# A nanobody against the Siovirus terminase small subunit

The starting design is a 120-residue nanobody that meets its target, the terminase small subunit of Siovirus, with CDR2, CDR3 and part of its framework. Every structure and effect here comes from comparing computer predictions, not from measurement.

Target: MAKKPSKMWFYETTLPDTRNEFTNYSLKKKDHKVGDKTYLSLHKIYIDMEDPTEYEFALSVFGDFSVWENLCNLSWFKVHHQQMKKELMLKLKARTIRGMINDLEEGKASYNAQKYLADAGYLEGNDKKRGRPSKEELDGVLKEAARNEADTKDDATRIGLIN

Starting nanobody: QVKLQQSGGGLVQPGGSLRLSCAASESVGSNYIAGWYRQAPGNQRELVATIFITGYAIYADSVKGRFTISRDNAKNTVYLQMNNLEPGDTAVYYCNLRVYIGGPDTEDYWGQGTQVTVSS

Here is the predicted structure of the unmutated complex.
Amino acid sequence: MAKKPSKMWFYETTLPDTRNEFTNYSLKKKDHKVGDKTYLSLHKIYIDMEDPTEYEFALSVFGDFSVWENLCNLSWFKVHHQQMKKELMLKLKARTIRGMINDLEEGKASYNAQKYLADAGYLEGNDKKRGRPSKEELDGVLKEAARNEADTKDDATRIGLIN
Amino acid sequence: QVKLQQSGGGLVQPGGSLRLSCAASESVGSNYIAGWYRQAPGNQRELVATIFITGYAIYADSVKGRFTISRDNAKNTVYLQMNNLEPGDTAVYYCNLRVYIGGPDTEDYWGQGTQVTVSS
Repeated sequence: MAKKPSKMWFYETTLPDTRNEFTNYSLKKKDHKVGDKTYLSLHKIYIDMEDPTEYEFALSVFGDFSVWENLCNLSWFKVHHQQMKKELMLKLKARTIRGMINDLEEGKASYNAQKYLADAGYLEGNDKKRGRPSKEELDGVLKEAARNEADTKDDATRIGLIN
Repeated sequence: QVKLQQSGGGLVQPGGSLRLSCAASESVGSNYIAGWYRQAPGNQRELVATIFITGYAIYADSVKGRFTISRDNAKNTVYLQMNNLEPGDTAVYYCNLRVYIGGPDTEDYWGQGTQVTVSS
């Protein structure tokens, strides 16, 4: 058996007698230290690289995208892959929301960004610093909401971003 | 057989800088992951920094913003630039190269260690 199966790469899928120089990663969400060796958390690397396409991640860690692709097709690894994909998408969304809130606090936010944040419940308390919307702004929001109810039903379903 | 020769350590005052070098005795190509580890007396060896095949780097929280791992493949050398050194950085520093030799298979090489001492 000249080739090493991918289970050899992870501390959690090996036994003490079978761990070797190819066992360099951990399936845990943080790096795992045993004696003088550190098993790098693949999950942590994935999240820190912030590459939702996985292409640069796969090249950086494995040198070849097909190696990563083959690992992701293994039934025992799929749950780990799904967990890291979910967490990365949440991390990127949170960054976007924080950026929009920062723009609002600096007076740089567009009306549509302010409306989105308010409708999603992120602006409780912050609306008092801006003051109350004018009648003209309120009328615009009501017209937009009525129009968006008719149009957004189709667009939001088709895009799948705001369920 | 690849051998790793380390250099660049020594005694430095707090706030000072050092650059550690780790030179391979022969070309290992570009298909490798490199790391720096350190071990203070009475402690376990800890990972300081890792540079991956495409140049992506990770750092221990204790050294982020102060240390930079890099490499020069033409010289078969990996570096650790250490800035704003603190007494807590005192340790023996070891380099490690994990060289891919076919598919997922690697060969690991370790340097001999380099003492870094930060004292006032």

Numbering runs sequentially along each chain, with no antibody scheme. CDR2 lies against the target's helices around I45 and S60, CDR3 reaches target W9, N24 and V61, and framework R45 and L47 rest on target D36, T38 and L40. Each variant is built on the baseline, the best design so far, and compared with it.

## CDR2 and the base of CDR3

Q: What does T50W + F52V + Y56M + T106I do?

A: It is computed to be unfavorable, and no reliable binding pose emerges. In the baseline, F52 covers target I45, S60 and V61, while Y56 hydrogen-bonds to the backbone of target D48 and M49. Removing both rings may cost packing, though tryptophan at 50 could also crowd target L40.

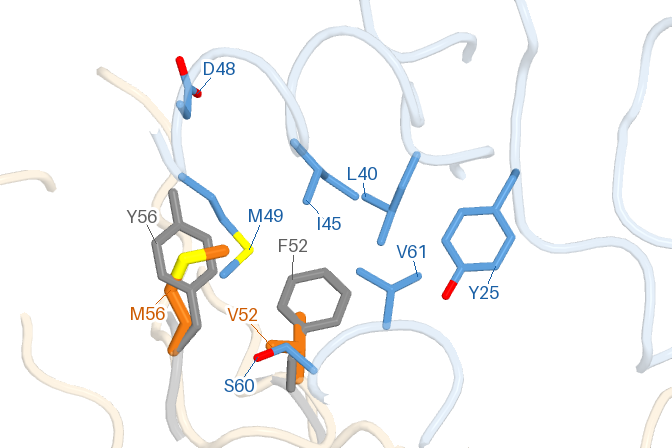
F52V and Y56M overlaid on the baseline pose near target I45, D48, M49 and V61, with old side chains gray, new ones orange and target residues blue. The close-ups each come from a single predicted structure, whose polar contacts are dashed; the text follows the consensus of the predictions, so the two can differ.

Q: How does I53W + R98N fare?

A: The pair is expected to reduce affinity sharply, leaving the pose uncertain. I53 makes a backbone-to-backbone hydrogen bond with target S60, and R98 bonds to target N24. Tryptophan might disturb the first, or asparagine fall short of the second.

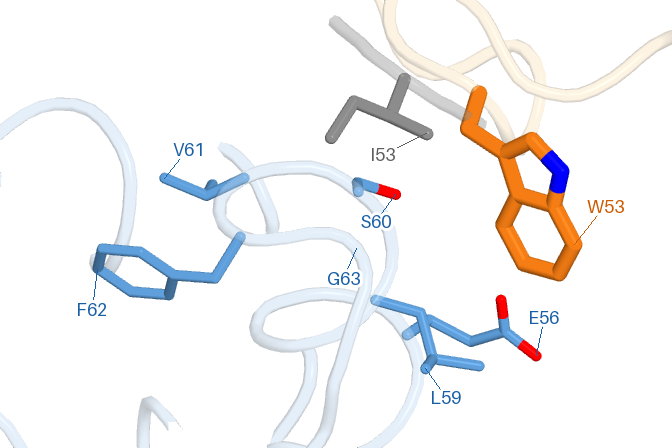
I53W beside target L59, S60 and V61.

Q: What about R98S + T106Y?

A: This is predicted to be very harmful, with no dependable pose. Serine may be too short to keep R98's bond to target N24, while tyrosine adds bulk where T106 only grazes target E21 and F22.

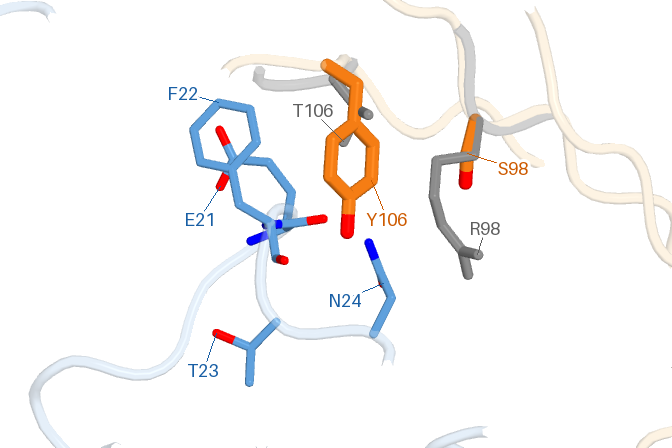
T106Y and R98S overlaid on the baseline pose near target E21, F22 and N24.

Q: What comes of F52L + T54Y + D105L + T106K?

A: The combination is computed to be unfavorable, and its placement is unresolved. Tyrosine could not easily reproduce the short hydrogen bond from T54 to target S60, but the other mutations cloud any attribution.

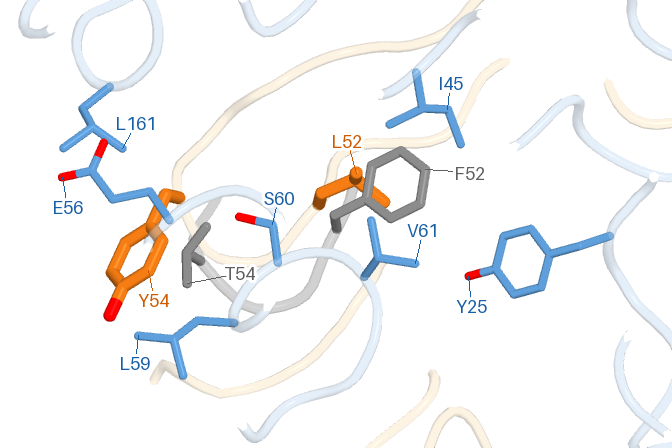
T54Y and F52L near target I45, L59 and S60.

Q: How does V28I + Y56F + R98Q + Y100I compare?

A: It is expected to enhance affinity greatly and becomes the baseline. F56 stays against target D48 and M49 without tyrosine's hydrogen bonds, and Q98 keeps the bond to target N24 without arginine's charge. I100 gives up a bond to the backbone of target V61 and just brushes F62, while position 28 stays out of contact. These contacts do not explain the gain, and no single mutation can take the credit.

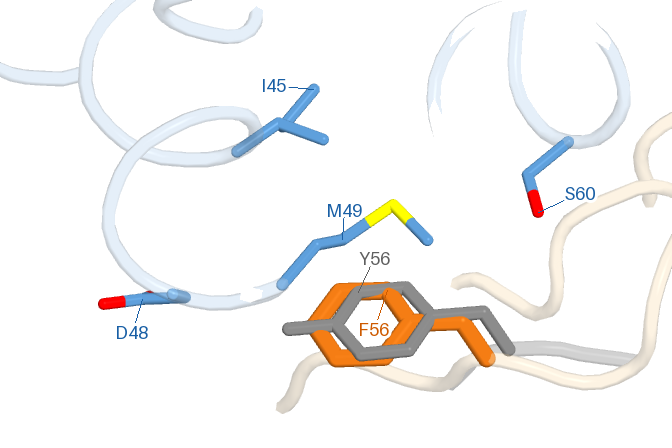
Y56F beside target D48 and M49.

## Position 52 and the CDR3 tip

Q: What happens with I33F + F52N + F56I + P104L?

A: Affinity is expected to be much reduced, and no convincing pose remains. Every replaced residue touches the target: I33 at V61, F52 around I45, F56 at D48 and M49, and P104 at W9. Polar asparagine seems a poor match for the largely nonpolar surface beneath position 52.

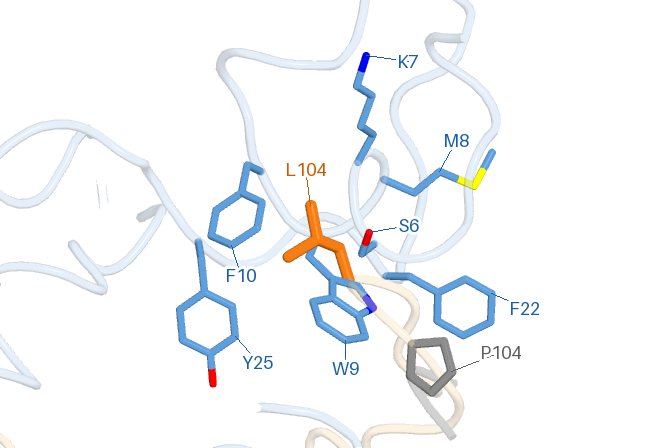
P104L overlaid on the baseline pose near target W9, F22 and Y25.

Q: What is the effect of F52L + G103F?

A: The pair is predicted to be helpful and is carried into the baseline. Where glycine hardly reached target V67, F103 nestles against target W9, Y25, F62 and V67, and neighboring P104 picks up target K4 and F22. L52 keeps target I45 and S60 but lets go of V61. Burying a ring among aromatic side chains is the likeliest source of the gain, although neither mutation is tested alone.

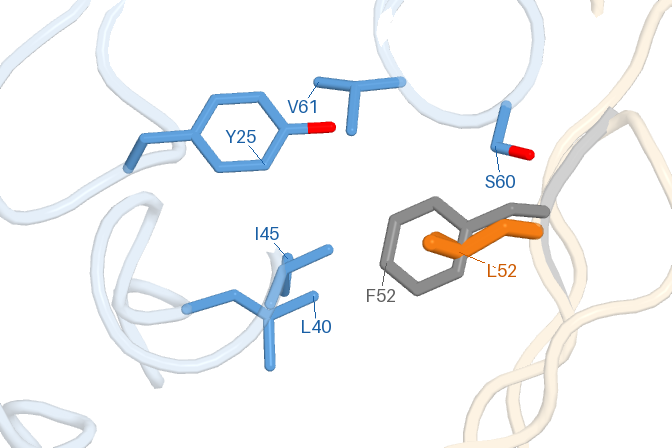
F52L near target I45, S60 and V61.

Q: Where does L52F + I58W + F103S + P104W land?

A: It is computed to be unfavorable. F52 regains target V61, W58 hydrogen-bonds to target D31, and W104 lies along target K3, K4 and W9. S103, however, only skims target V67, suggesting that bulk elsewhere does not make up for vacating the aromatic patch.

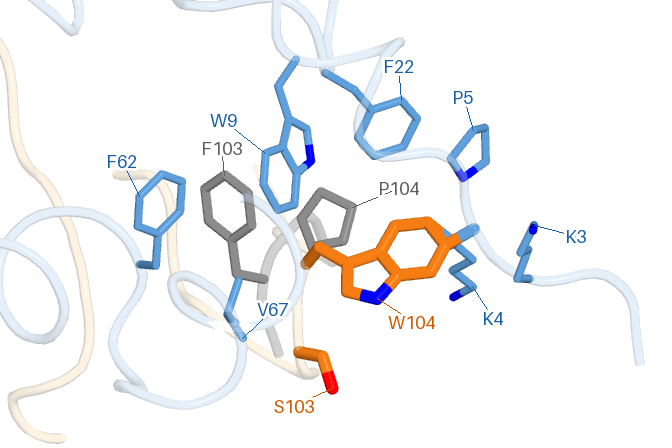
P104W and F103S near target K4, W9, F62 and V67.

Q: And F56Y + F103D?

A: This variant is predicted to be harmful. Y56 recovers a hydrogen bond to the backbone of target D48, but D103 retains only target V67, and P104 loses target F22. A small, charged side chain probably suits this hydrophobic patch poorly.

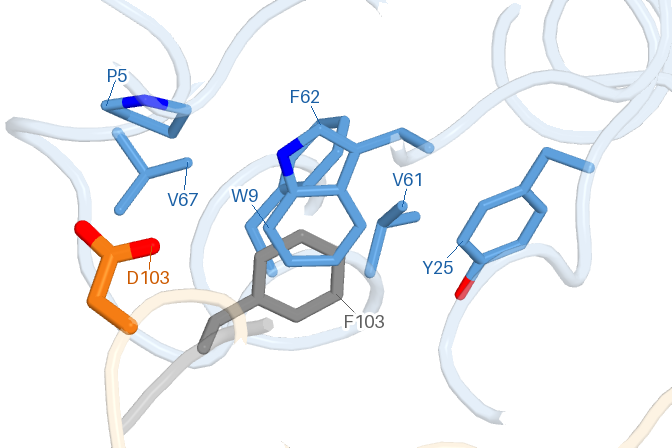
F103D near target W9, Y25, F62 and V67.

## Around target S60 and F62

Q: What does I53P + F56N do?

A: A large reduction in affinity is expected, and the binder finds no clear pose. Proline lacks an amide hydrogen and restricts the backbone, which could upset the bond to target S60. Asparagine also removes the ring that covers target D48 and M49.

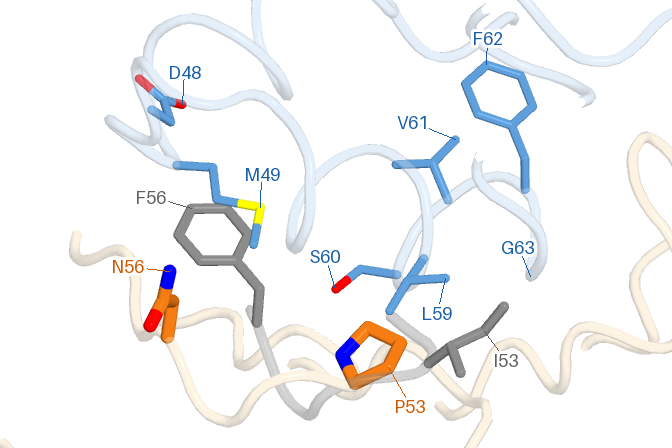
I53P and F56N near target D48, M49 and S60.

Q: How does N31D + I33M + T54Q + F103R fare?

A: The set is computed to be strongly unfavorable. R103 leaves the aromatic patch for target G63 and D64, bonding to the G63 backbone, while P104 and D105 lose their packing against target K4. Q54 drops the hydrogen bond to target S60, and positions 31 and 33 remain peripheral. The new polar contact apparently cannot repay these losses.

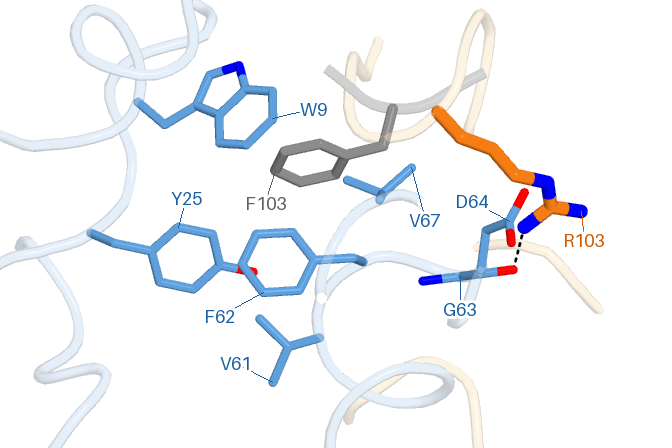
F103R near target W9, F62, G63 and D64.

Q: What about I53S + F103E?

A: It is predicted to be very harmful, with no trustworthy pose. Serine offers less surface to target S60, and glutamate replaces the ring beside target W9 and F62 with a charge, so both sites may suffer.

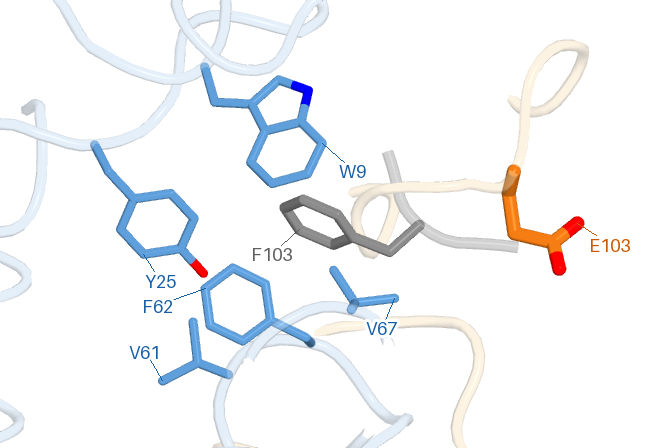
F103E overlaid on the baseline pose near target W9, Y25 and F62.

Q: What follows from I53L + T54N + P104S + D105S?

A: Expected affinity is sharply reduced, and the pose is in doubt. The CDR2 mutations alter both residues bonded to target S60. In CDR3, the serines remove the proline resting on target W9 and F22 and the salt bridge from D105 to target K4. Either loop could be responsible.

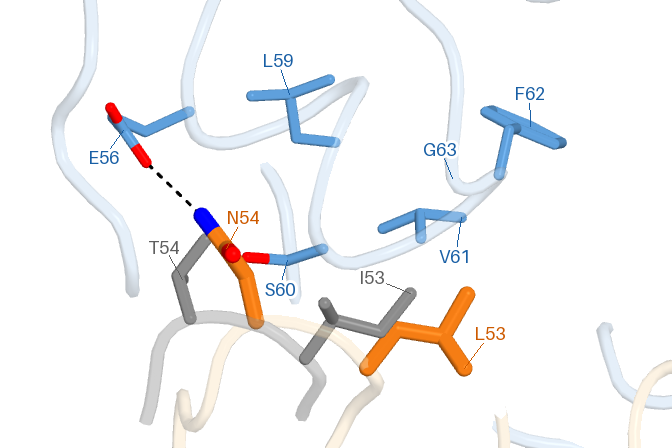
I53L and T54N near target E56, L59 and S60.

Q: How does N31G + T54V + F56N + P104M compare?

A: It is computed to be highly unfavorable and yields no settled pose. Valine resembles threonine but lacks the hydroxyl, presumably forfeiting the bond to target S60. The changes at 56 and 104 also replace residues that touch target M49 and W9, respectively.

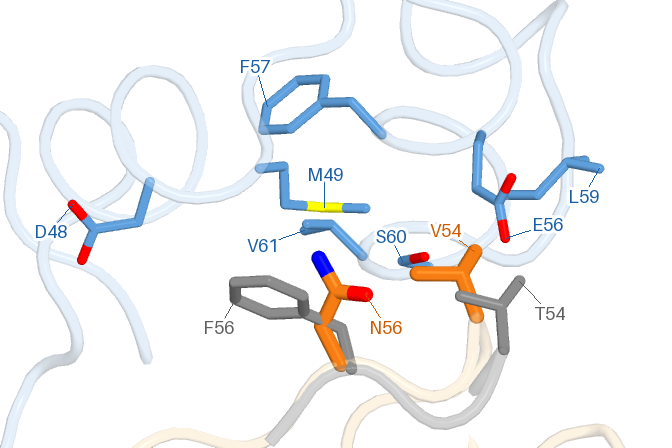
T54V and F56N overlaid on the baseline pose near target D48, M49 and S60.

## CDR2 and its neighboring loops

Q: What is the effect of L52F + F56Y + I58T + F103G?

A: The variant is predicted to be harmful. F52 spreads onto target L40 and V61, but Y56 keeps only target M49, T58 loses target I45, and G103 makes no lasting contact. Wider coverage at 52 seems not to offset the packing lost elsewhere.

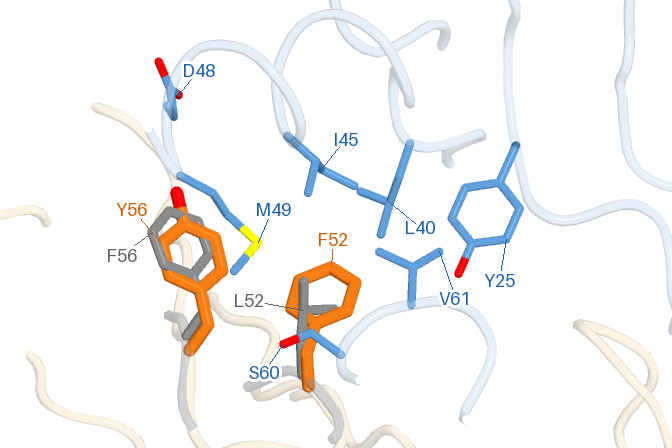
L52F and F56Y near target L40, I45, M49 and V61.

Q: What happens with I33D + T50N + I53G + T54R?

A: It is expected to reduce affinity substantially, and the binder shifts. R54 gains a salt bridge to target E56, but neither it nor G53 hydrogen-bonds to target S60. D33 and N50 stay marginal, while F103 loses target W9 and Y25 and I101 moves against them. The S60 bonds may therefore help position the whole nanobody.

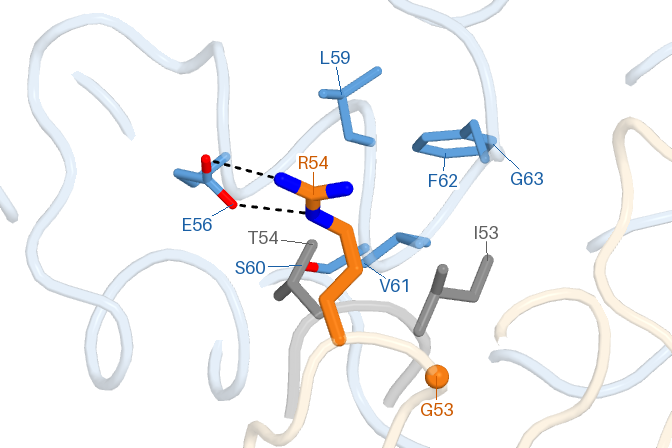
T54R and I53G near target E56, L59 and S60.

Q: Where does Y32F + L52F + A57T + F103G land?

A: It is computed to be unfavorable. Positions 32 and 57 make no sustained target contact before or after, so this largely undoes F52L + G103F. F52 regains target V61, while G103 merely brushes target F62 and V67, again pointing to the value of the ring at 103.

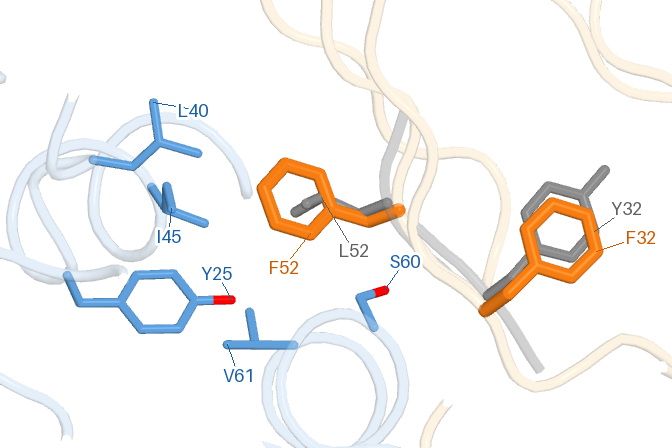
L52F and Y32F with target Y25, I45, S60 and V61.

## The whole interface

The best design carries V28I + F52L + Y56F + R98Q + Y100I + G103F. It is predicted to bind far better than the starting nanobody, with a confidently modelled interface.

Final nanobody: QVKLQQSGGGLVQPGGSLRLSCAASESIGSNYIAGWYRQAPGNQRELVATILITGFAIYADSVKGRFTISRDNAKNTVYLQMNNLEPGDTAVYYCNLQVIIGFPDTEDYWGQGTQVTVSS

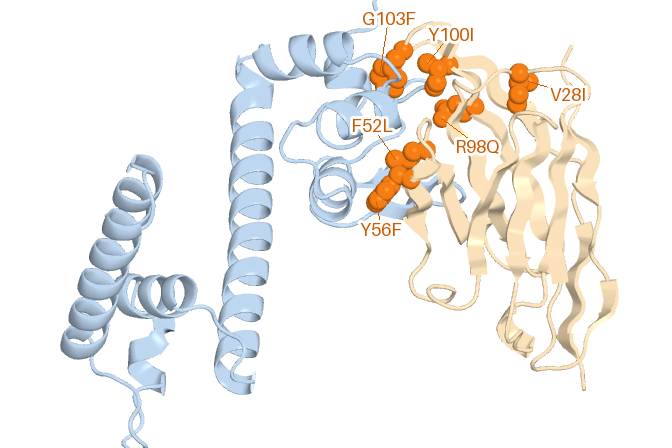
The final complex, with the target pale blue, the binder pale orange and side chains that differ from the start as orange spheres.

In CDR3, the predictions favor an aromatic ring at 103 against target W9, Y25, F62 and V67, supported by P104 and by an acidic D105 paired with target K4. In CDR2, they favor keeping I53 and the small hydroxyl-bearing T54 bonded to target S60, hydrophobic side chains at 52 and 58 against target I45, and a ring at 56 over target D48 and M49. Framework Q44, R45 and L47, never varied, extend the interface across target K33 to L40.

The predictions argue against small or charged residues at 103, and against giving up the S60 bonds for a salt bridge. Every variant that alters 53 or 54 fares worse, but mutations always come in groups, so these preferences are inferences from recurring patterns.